Q: The target is a DUF2513 domain-containing protein from Clostridium: MKLDYDLIRDLLLVVEDISDGSINYPVENIQNDYLSNYELKTIKYHVKQLAQGGIVEVPSSSIYSIIDLTWYGHQYLANIRDNNIWSKTKEYIKPFGTVTLDIISEVAKLFILKKLHLNP

The starting design is a 69-residue minibinder: NEKAEIYELMFVAFARAFLKALERVRREARREGRSRGSPRTRREERAVIRQYARYFRKPMRLYLEAQNQ

Backbone model:
């Protein structure tokens, strides 16, 4: 299944907002309560990818629940949170088709660094 | 040219992503008690290399296209 980059960002924002690491959030409930504009199977696929990438923590017994963002997950979201950074990131990765989760983050970091250095 | 500069920096961004993916394979091998030279670890590293190879060729072309504008 092709990655939906906006779903990744939306999902991480929801997890940041609702989780403190103390309970498991069924992906079905996250879909119903926050992400009903996406199909459940699409969200489940993205949760699997994010868990494999070390971005979200899932229970050892199931990848269909989310515990929290990992430390790397918080940094990942920080890189893509800003709308201007996110728009630039998507613009420049588009010619490459589907890219890895790590590429998205590294390109976003590039635009953060340029923003910090662009005002002489 | 700003676009050309961005594509050049994206080459670096892709290289950093590639190294992170390789380290992830190596870290998992260590967690499982596998040597770095084991057939499984080498197979997984080659898969990462193949996946990332396609990303390195295109930034160079886009950089050159941007410089000619």
């Amino acid at each position: 299944m092709k990655l939906d980059y906006d779903l990744i960002r939306d999902l991480l924002l929801v997890v940041e907002d609702i989780s403190d690491g103390s309970i498991n959030y069924p992906v079905e409930n996250i879909q119903n309560d926050y992400l009903s504009n996406y199909e459940l199977k699409t969200i489940k696929y993205h949760v699997k990818q994010l868990a494999q990438g070390g971005i979200v923590e899932v229970p050892s017994s199931s990848i269909y629940s989310i515990i929290d963002l990992t430390w790397y997950g918080h940094q990942y979201l920080a890189n893509i949170r800003d709308n201007n950074i996110w728009s630039k990131t998507k613009e420049y990765i588009k010619p490459f088709g589907t890219v890895t989760l790590d590429i998205i983050s590294e390109v976003a970091k590039l635009f953060i660094l340029k923003k910090l250095h662009l005002n002489p | 040219n700003e676009k050309a500069e961005i594509y050049e920096l994206m080459f670096v961004a892709f290289a950093r992503a590639f190294l992170k993916a390789l380290e992830r394979v190596r870290r998992e091998a260590r967690r499982e008690g596998r040597s770095r030279g084991s057939p499984r670890t080498r197979r997984e590293e080659r898969a990462v290399i193949r996946q990332y190879a396609r990303y390195f060729r295109k930034p160079m072309r886009l950089y050159l296209e941007a410089q000619n504008q």

How does it sit?

A: All structures and binding effects here are computed, not measured. Two binder helices cover a mostly helical, hydrophobic patch that includes the target's Tyr92, Phe96, Ile103 and Val107. The binder's Arg24 forms a salt bridge with target Asp102, and its Tyr52 hydrogen-bonds to target Thr100. Mutations are always in the binder, and each variant is compared with the best design so far, the incumbent.

Q: Is Ala13Gln + Arg54Tyr expected to increase affinity?

A: No, a large decrease is expected. Ala13 lies against target Glu106 and Val107, while Arg54 has no stable contact. Glutamine may crowd that spot, but the variant cannot be placed reliably, and neither mutation is isolated.

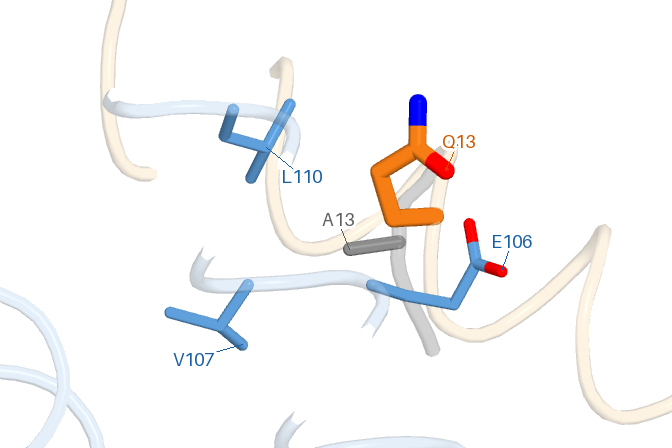
Ala13Gln, with the old side chain gray, the new one orange, and target Glu106, Val107 and Leu110 blue. Only one of the repeated predictions is pictured each time, with dashes for its possible hydrogen bonds; the discussion ignores those that don't recur across predictions.

Q: Would Phe14Ile + Ala21His + Tyr55Ile make a stronger or weaker binder?

A: Stronger, by prediction, so it becomes the incumbent. Both isoleucines rest on target Ile103, although Tyr55's hydrogen bond to the target's Thr98 backbone is lost. Position 21 still only grazes target Asp102. Compact aliphatic groups may fit around Ile103 better than rings, but no single mutation can take the credit.

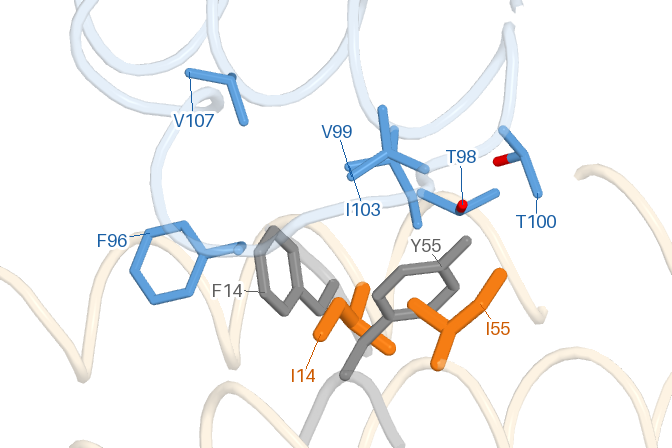
Tyr55Ile and Phe14Ile with target Phe96, Thr98, Val99 and Ile103.

Q: Is Arg16Tyr + Lys20Arg + Gln51Glu tighter or looser than that incumbent?

A: Looser, as modelled. Tyr16 stays on target Glu106, Arg20 adds contact with target Asp102, and Glu51 only skims target Thr100, as glutamine does. Making the binder more negative may suit this acidic stretch poorly.

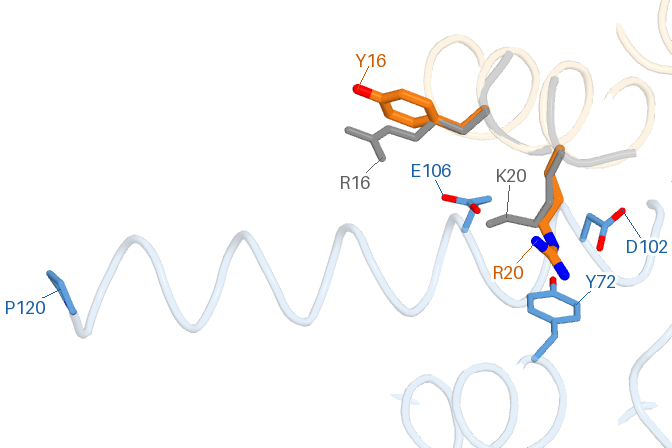
Lys20Arg and Arg16Tyr with target Tyr72, Asp102 and Glu106.

Q: What does Tyr7Phe + Arg24Glu do to affinity?

A: It sharply lowers predicted affinity. Phe7 still meets target Phe96, but Arg24's salt bridge to target Asp102 and hydrogen bond to the target's Gly53 backbone disappear. Glu24 puts a negative charge beside Asp102, a likely source of the loss.

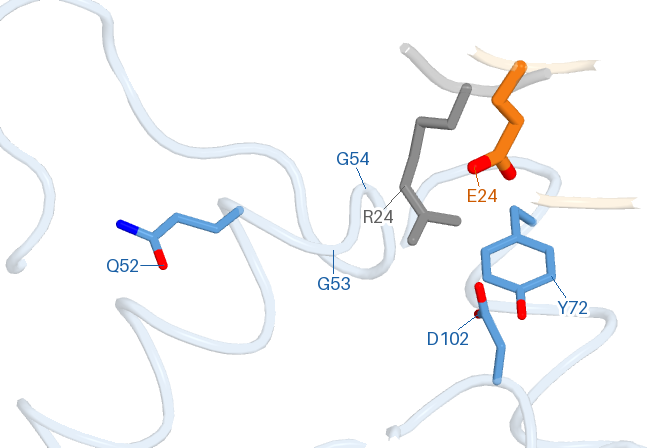
Arg24Glu with target Gly53 and Asp102.

Q: Should Leu9Met + Ala13Leu increase affinity?

A: No, a decrease is expected. Leu9 nestles among target Tyr92, Val107, Leu110 and Phe111, whereas methionine only brushes Tyr92 and Leu110. Leu13 adds contact with Tyr92, but its bulk may hold the helix away.

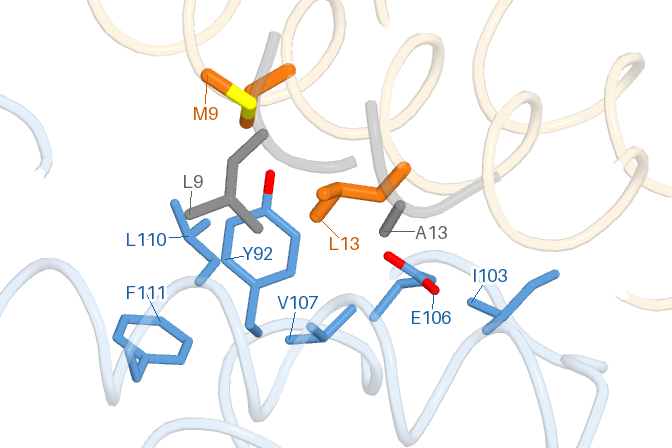
Ala13Leu and Leu9Met with target Tyr92, Val107, Leu110 and Phe111.

Q: Would Lys20Ile + Arg24His + Lys58Gln be stronger or weaker?

A: Weaker, in the prediction. His24 hydrogen-bonds to the target's Gln52 backbone but lacks the Asp102 salt bridge, plausibly because histidine is shorter and mostly uncharged. Ile20 meets target Tyr72 and Glu106, and Gln58 stays on target Phe96.

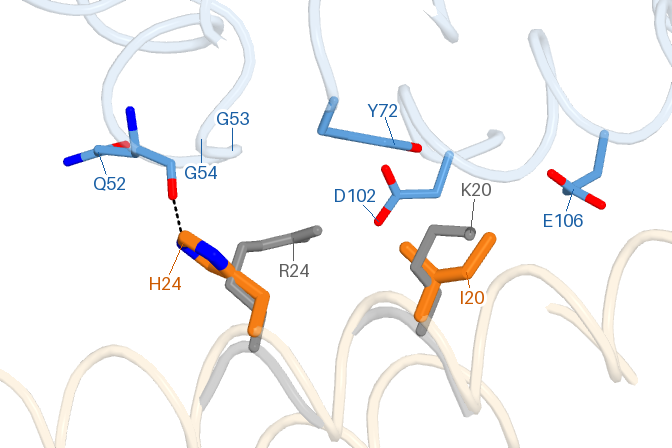
Arg24His and Lys20Ile with target Gln52, Tyr72, Asp102 and Glu106.

Q: Is Glu65Arg tighter or looser?

A: Neither; predicted affinity is about the same, and the incumbent stays. Neither side chain engages the target steadily, which probably explains why reversing the charge matters so little.

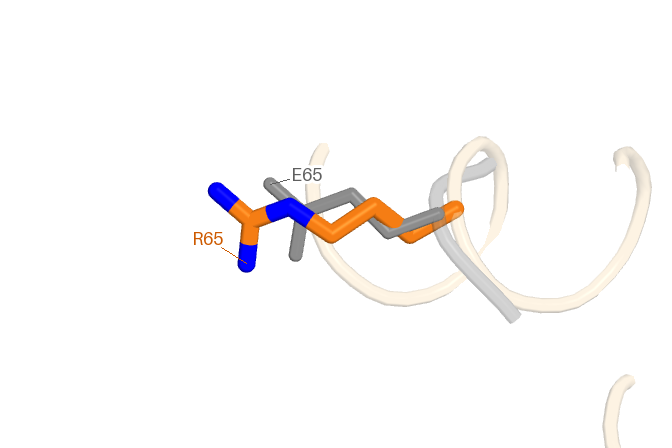
Glu65Arg, with no target residue near enough to draw.

Q: Tell me what Leu9Ile + Ala13Glu does to affinity.

A: It greatly lowers computed affinity. No dependable bound arrangement emerges, so the old contacts are the only guide. Glutamate would put bulk and like charge beside target Glu106, and isoleucine's branching may spoil Leu9's fit.

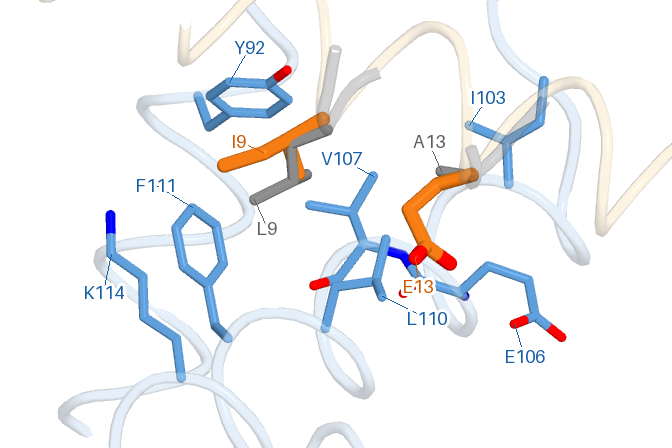
Leu9Ile and Ala13Glu overlaid on the earlier pose, with target Tyr92, Glu106, Val107 and Leu110.

Q: Is Arg24His alone expected to increase affinity?

A: No, a large drop is expected. Arginine's links to target Gly53 and Asp102 vanish, and histidine finds no lasting partner. This isolates Arg24's importance. The milder loss in the earlier combination may reflect the backbone hydrogen bond histidine makes there.

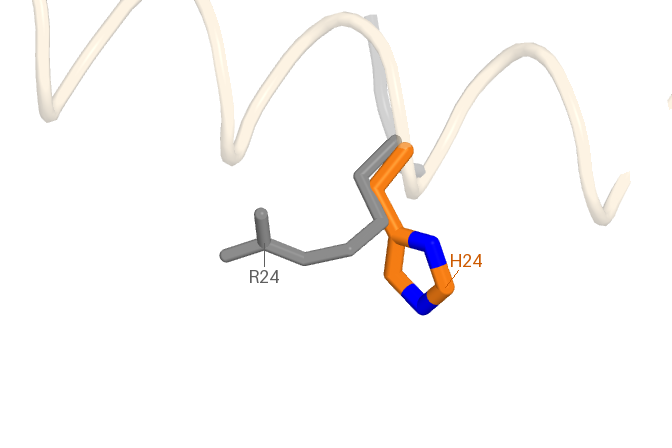
Arg24His, with the old binder overlaid on the new pose and no target residue near enough to draw.

Q: Would Tyr52Phe give a stronger or weaker binder?

A: Much weaker, by prediction. Tyr52 leans on target Thr100 and Ile103 and hydrogen-bonds to Thr100. The variant's placement is uncertain, but since phenylalanine lacks only the hydroxyl, that bond probably helps anchor the second helix.

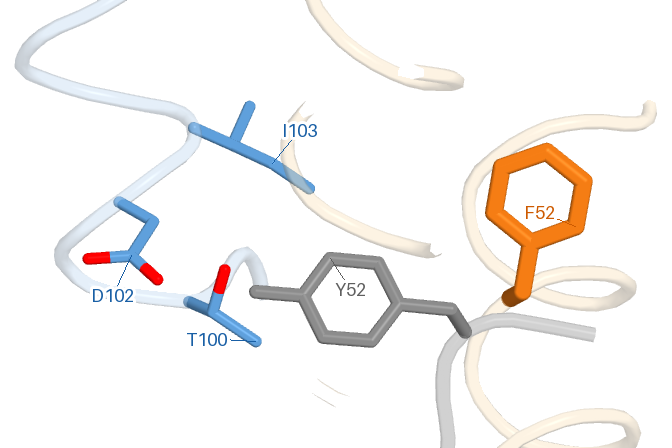
Tyr52Phe with target Thr100, Asp102 and Ile103.

Q: Is Lys3Pro tighter or looser than the incumbent?

A: Tighter, as modelled, and it is carried forward. Neither residue holds a target contact, so the contacts do not explain the gain. Proline often suits a helix's first turn and may do so here.

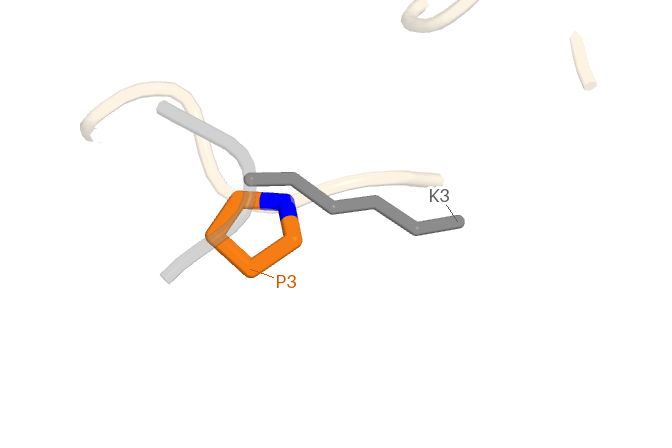
Lys3Pro, with no target residue near enough to draw.

Q: What does Ala17Val + Ile55Val + Pro59Val do to affinity?

A: It lowers predicted affinity substantially. Val17 adds bulk against target Asp102 and Ile103 and reaches Glu106, the shorter Val55 scarcely meets Ile103, and Val59 stays on target Phe96. The binder's Tyr52 also loses its hydrogen bond. Crowding at 17 and a gap at 55 could both contribute.

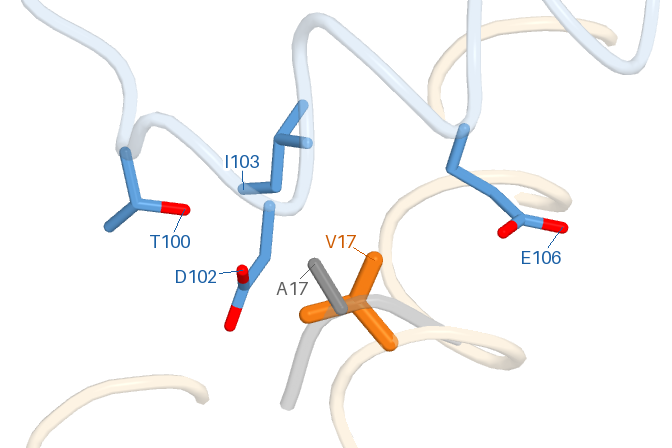
Ala17Val with target Thr100, Asp102, Ile103 and Glu106.

Q: Should Tyr7Val + Met10Val + Ile55Met raise affinity?

A: No, a steep fall is expected. In the incumbent, Tyr7 covers target Phe96, Met10 spans target Tyr92, Phe96 and Ile103, and Ile55 meets Ile103. Valines may be too short to reach, though there is no trustworthy new pose to confirm it.

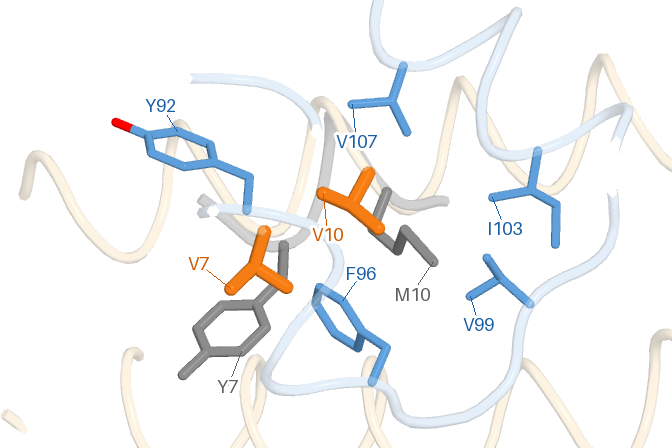
Met10Val and Tyr7Val with target Tyr92, Phe96 and Ile103.

Q: Would Leu62Val be stronger or weaker?

A: Far weaker, in the prediction. Leucine reaches target Phe96 and valine does not. The binder's Lys58 also loses Phe96, and its Leu9 loses target Phe111, suggesting that leucine's length helps seat the wider interface.

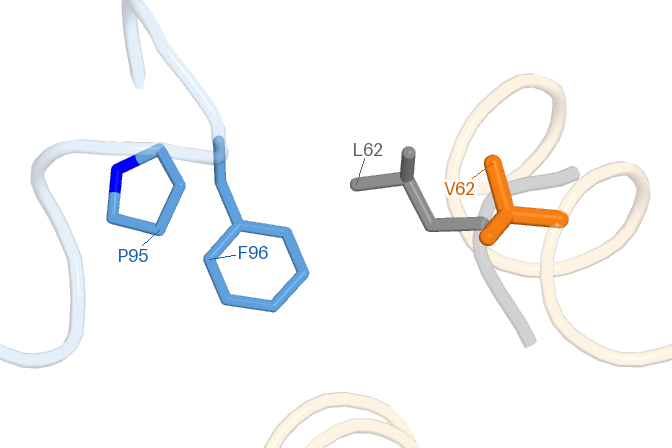
Leu62Val with target Pro95 and Phe96.

Q: Is Gln51Leu + Pro59Gly tighter or looser?

A: It is predicted to be tighter and becomes the incumbent. Leu51 settles against target Thr100, which glutamine only skims, while Gly59 gives up most of proline's contact with target Phe96. Added packing, removal of a proline within the helix, or both may help.

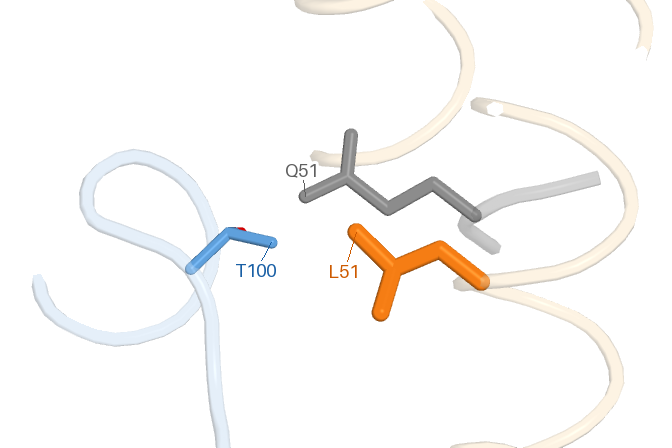
Gln51Leu with target Thr100.

Q: What does Ile14Lys + Gly59Val + Leu62Phe do to affinity?

A: It lowers computed affinity drastically, leaving the binding geometry unresolved. Ile14 sits on target Phe96 and Ile103, where lysine would probably bury a charge. The larger residues at 59 and 62 might also crowd Phe96.

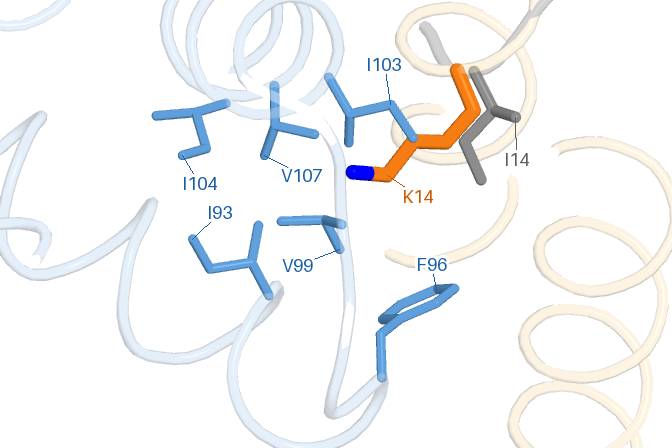
Ile14Lys overlaid on the earlier pose, with target Phe96, Val99 and Ile103.

Q: Is Lys20Ile alone expected to increase affinity?

A: No, little change is expected, so the incumbent stays. Lysine forms a salt bridge with target Glu106 but lies near target Lys109, whereas isoleucine simply rests against Glu106. The lost attraction and lost repulsion may roughly cancel.

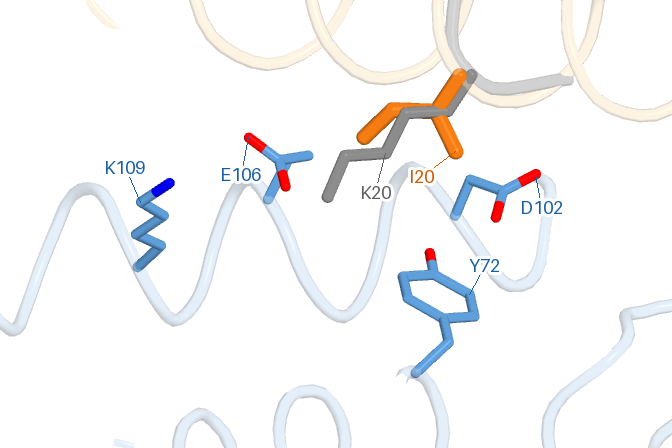
Lys20Ile with target Tyr72, Asp102, Glu106 and Lys109.

Q: Which design is best overall?

A: The one carrying Lys3Pro + Phe14Ile + Ala21His + Gln51Leu + Tyr55Ile + Pro59Gly. It is predicted to bind far better than the start, with a confidently modelled interface: NEPAEIYELMFVAIARAFLKHLERVRREARREGRSRGSPRTRREERAVIRLYARIFRKGMRLYLEAQNQ

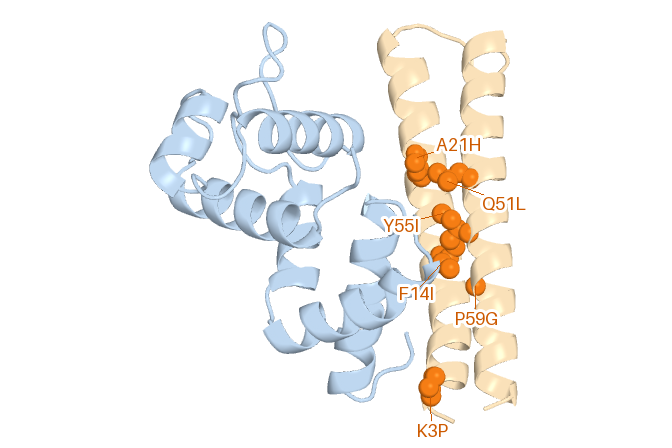
The final complex, with the target pale blue, the binder pale orange and the changed side chains as orange spheres.

Q: What does this target want from a binder?

A: The predictions favor hydrophobic cover over the target's Tyr92, Phe96, Ile103, Val107 and Leu110, supplied by the binder's Ile6, Tyr7, Leu9, Met10, Ile14, Ile55 and Leu62. They also favor two polar anchors, Arg24 facing target Asp102 and Tyr52 facing target Thr100. Single mutations give the clearest support for Arg24, Tyr52, Leu62 and, away from the interface, Pro3. Ile14 with His21 and Ile55, and Leu51 with Gly59, are supported only as groups. Binder positions 20 and 65 tolerate the single changes tried.

The predictions argue against removing either anchor or shortening Leu62. Less directly, the combined mutations warn against enlarging the binder's Ala13 or Ala17, trimming its other hydrophobic contacts to valine, or putting a charge at position 14.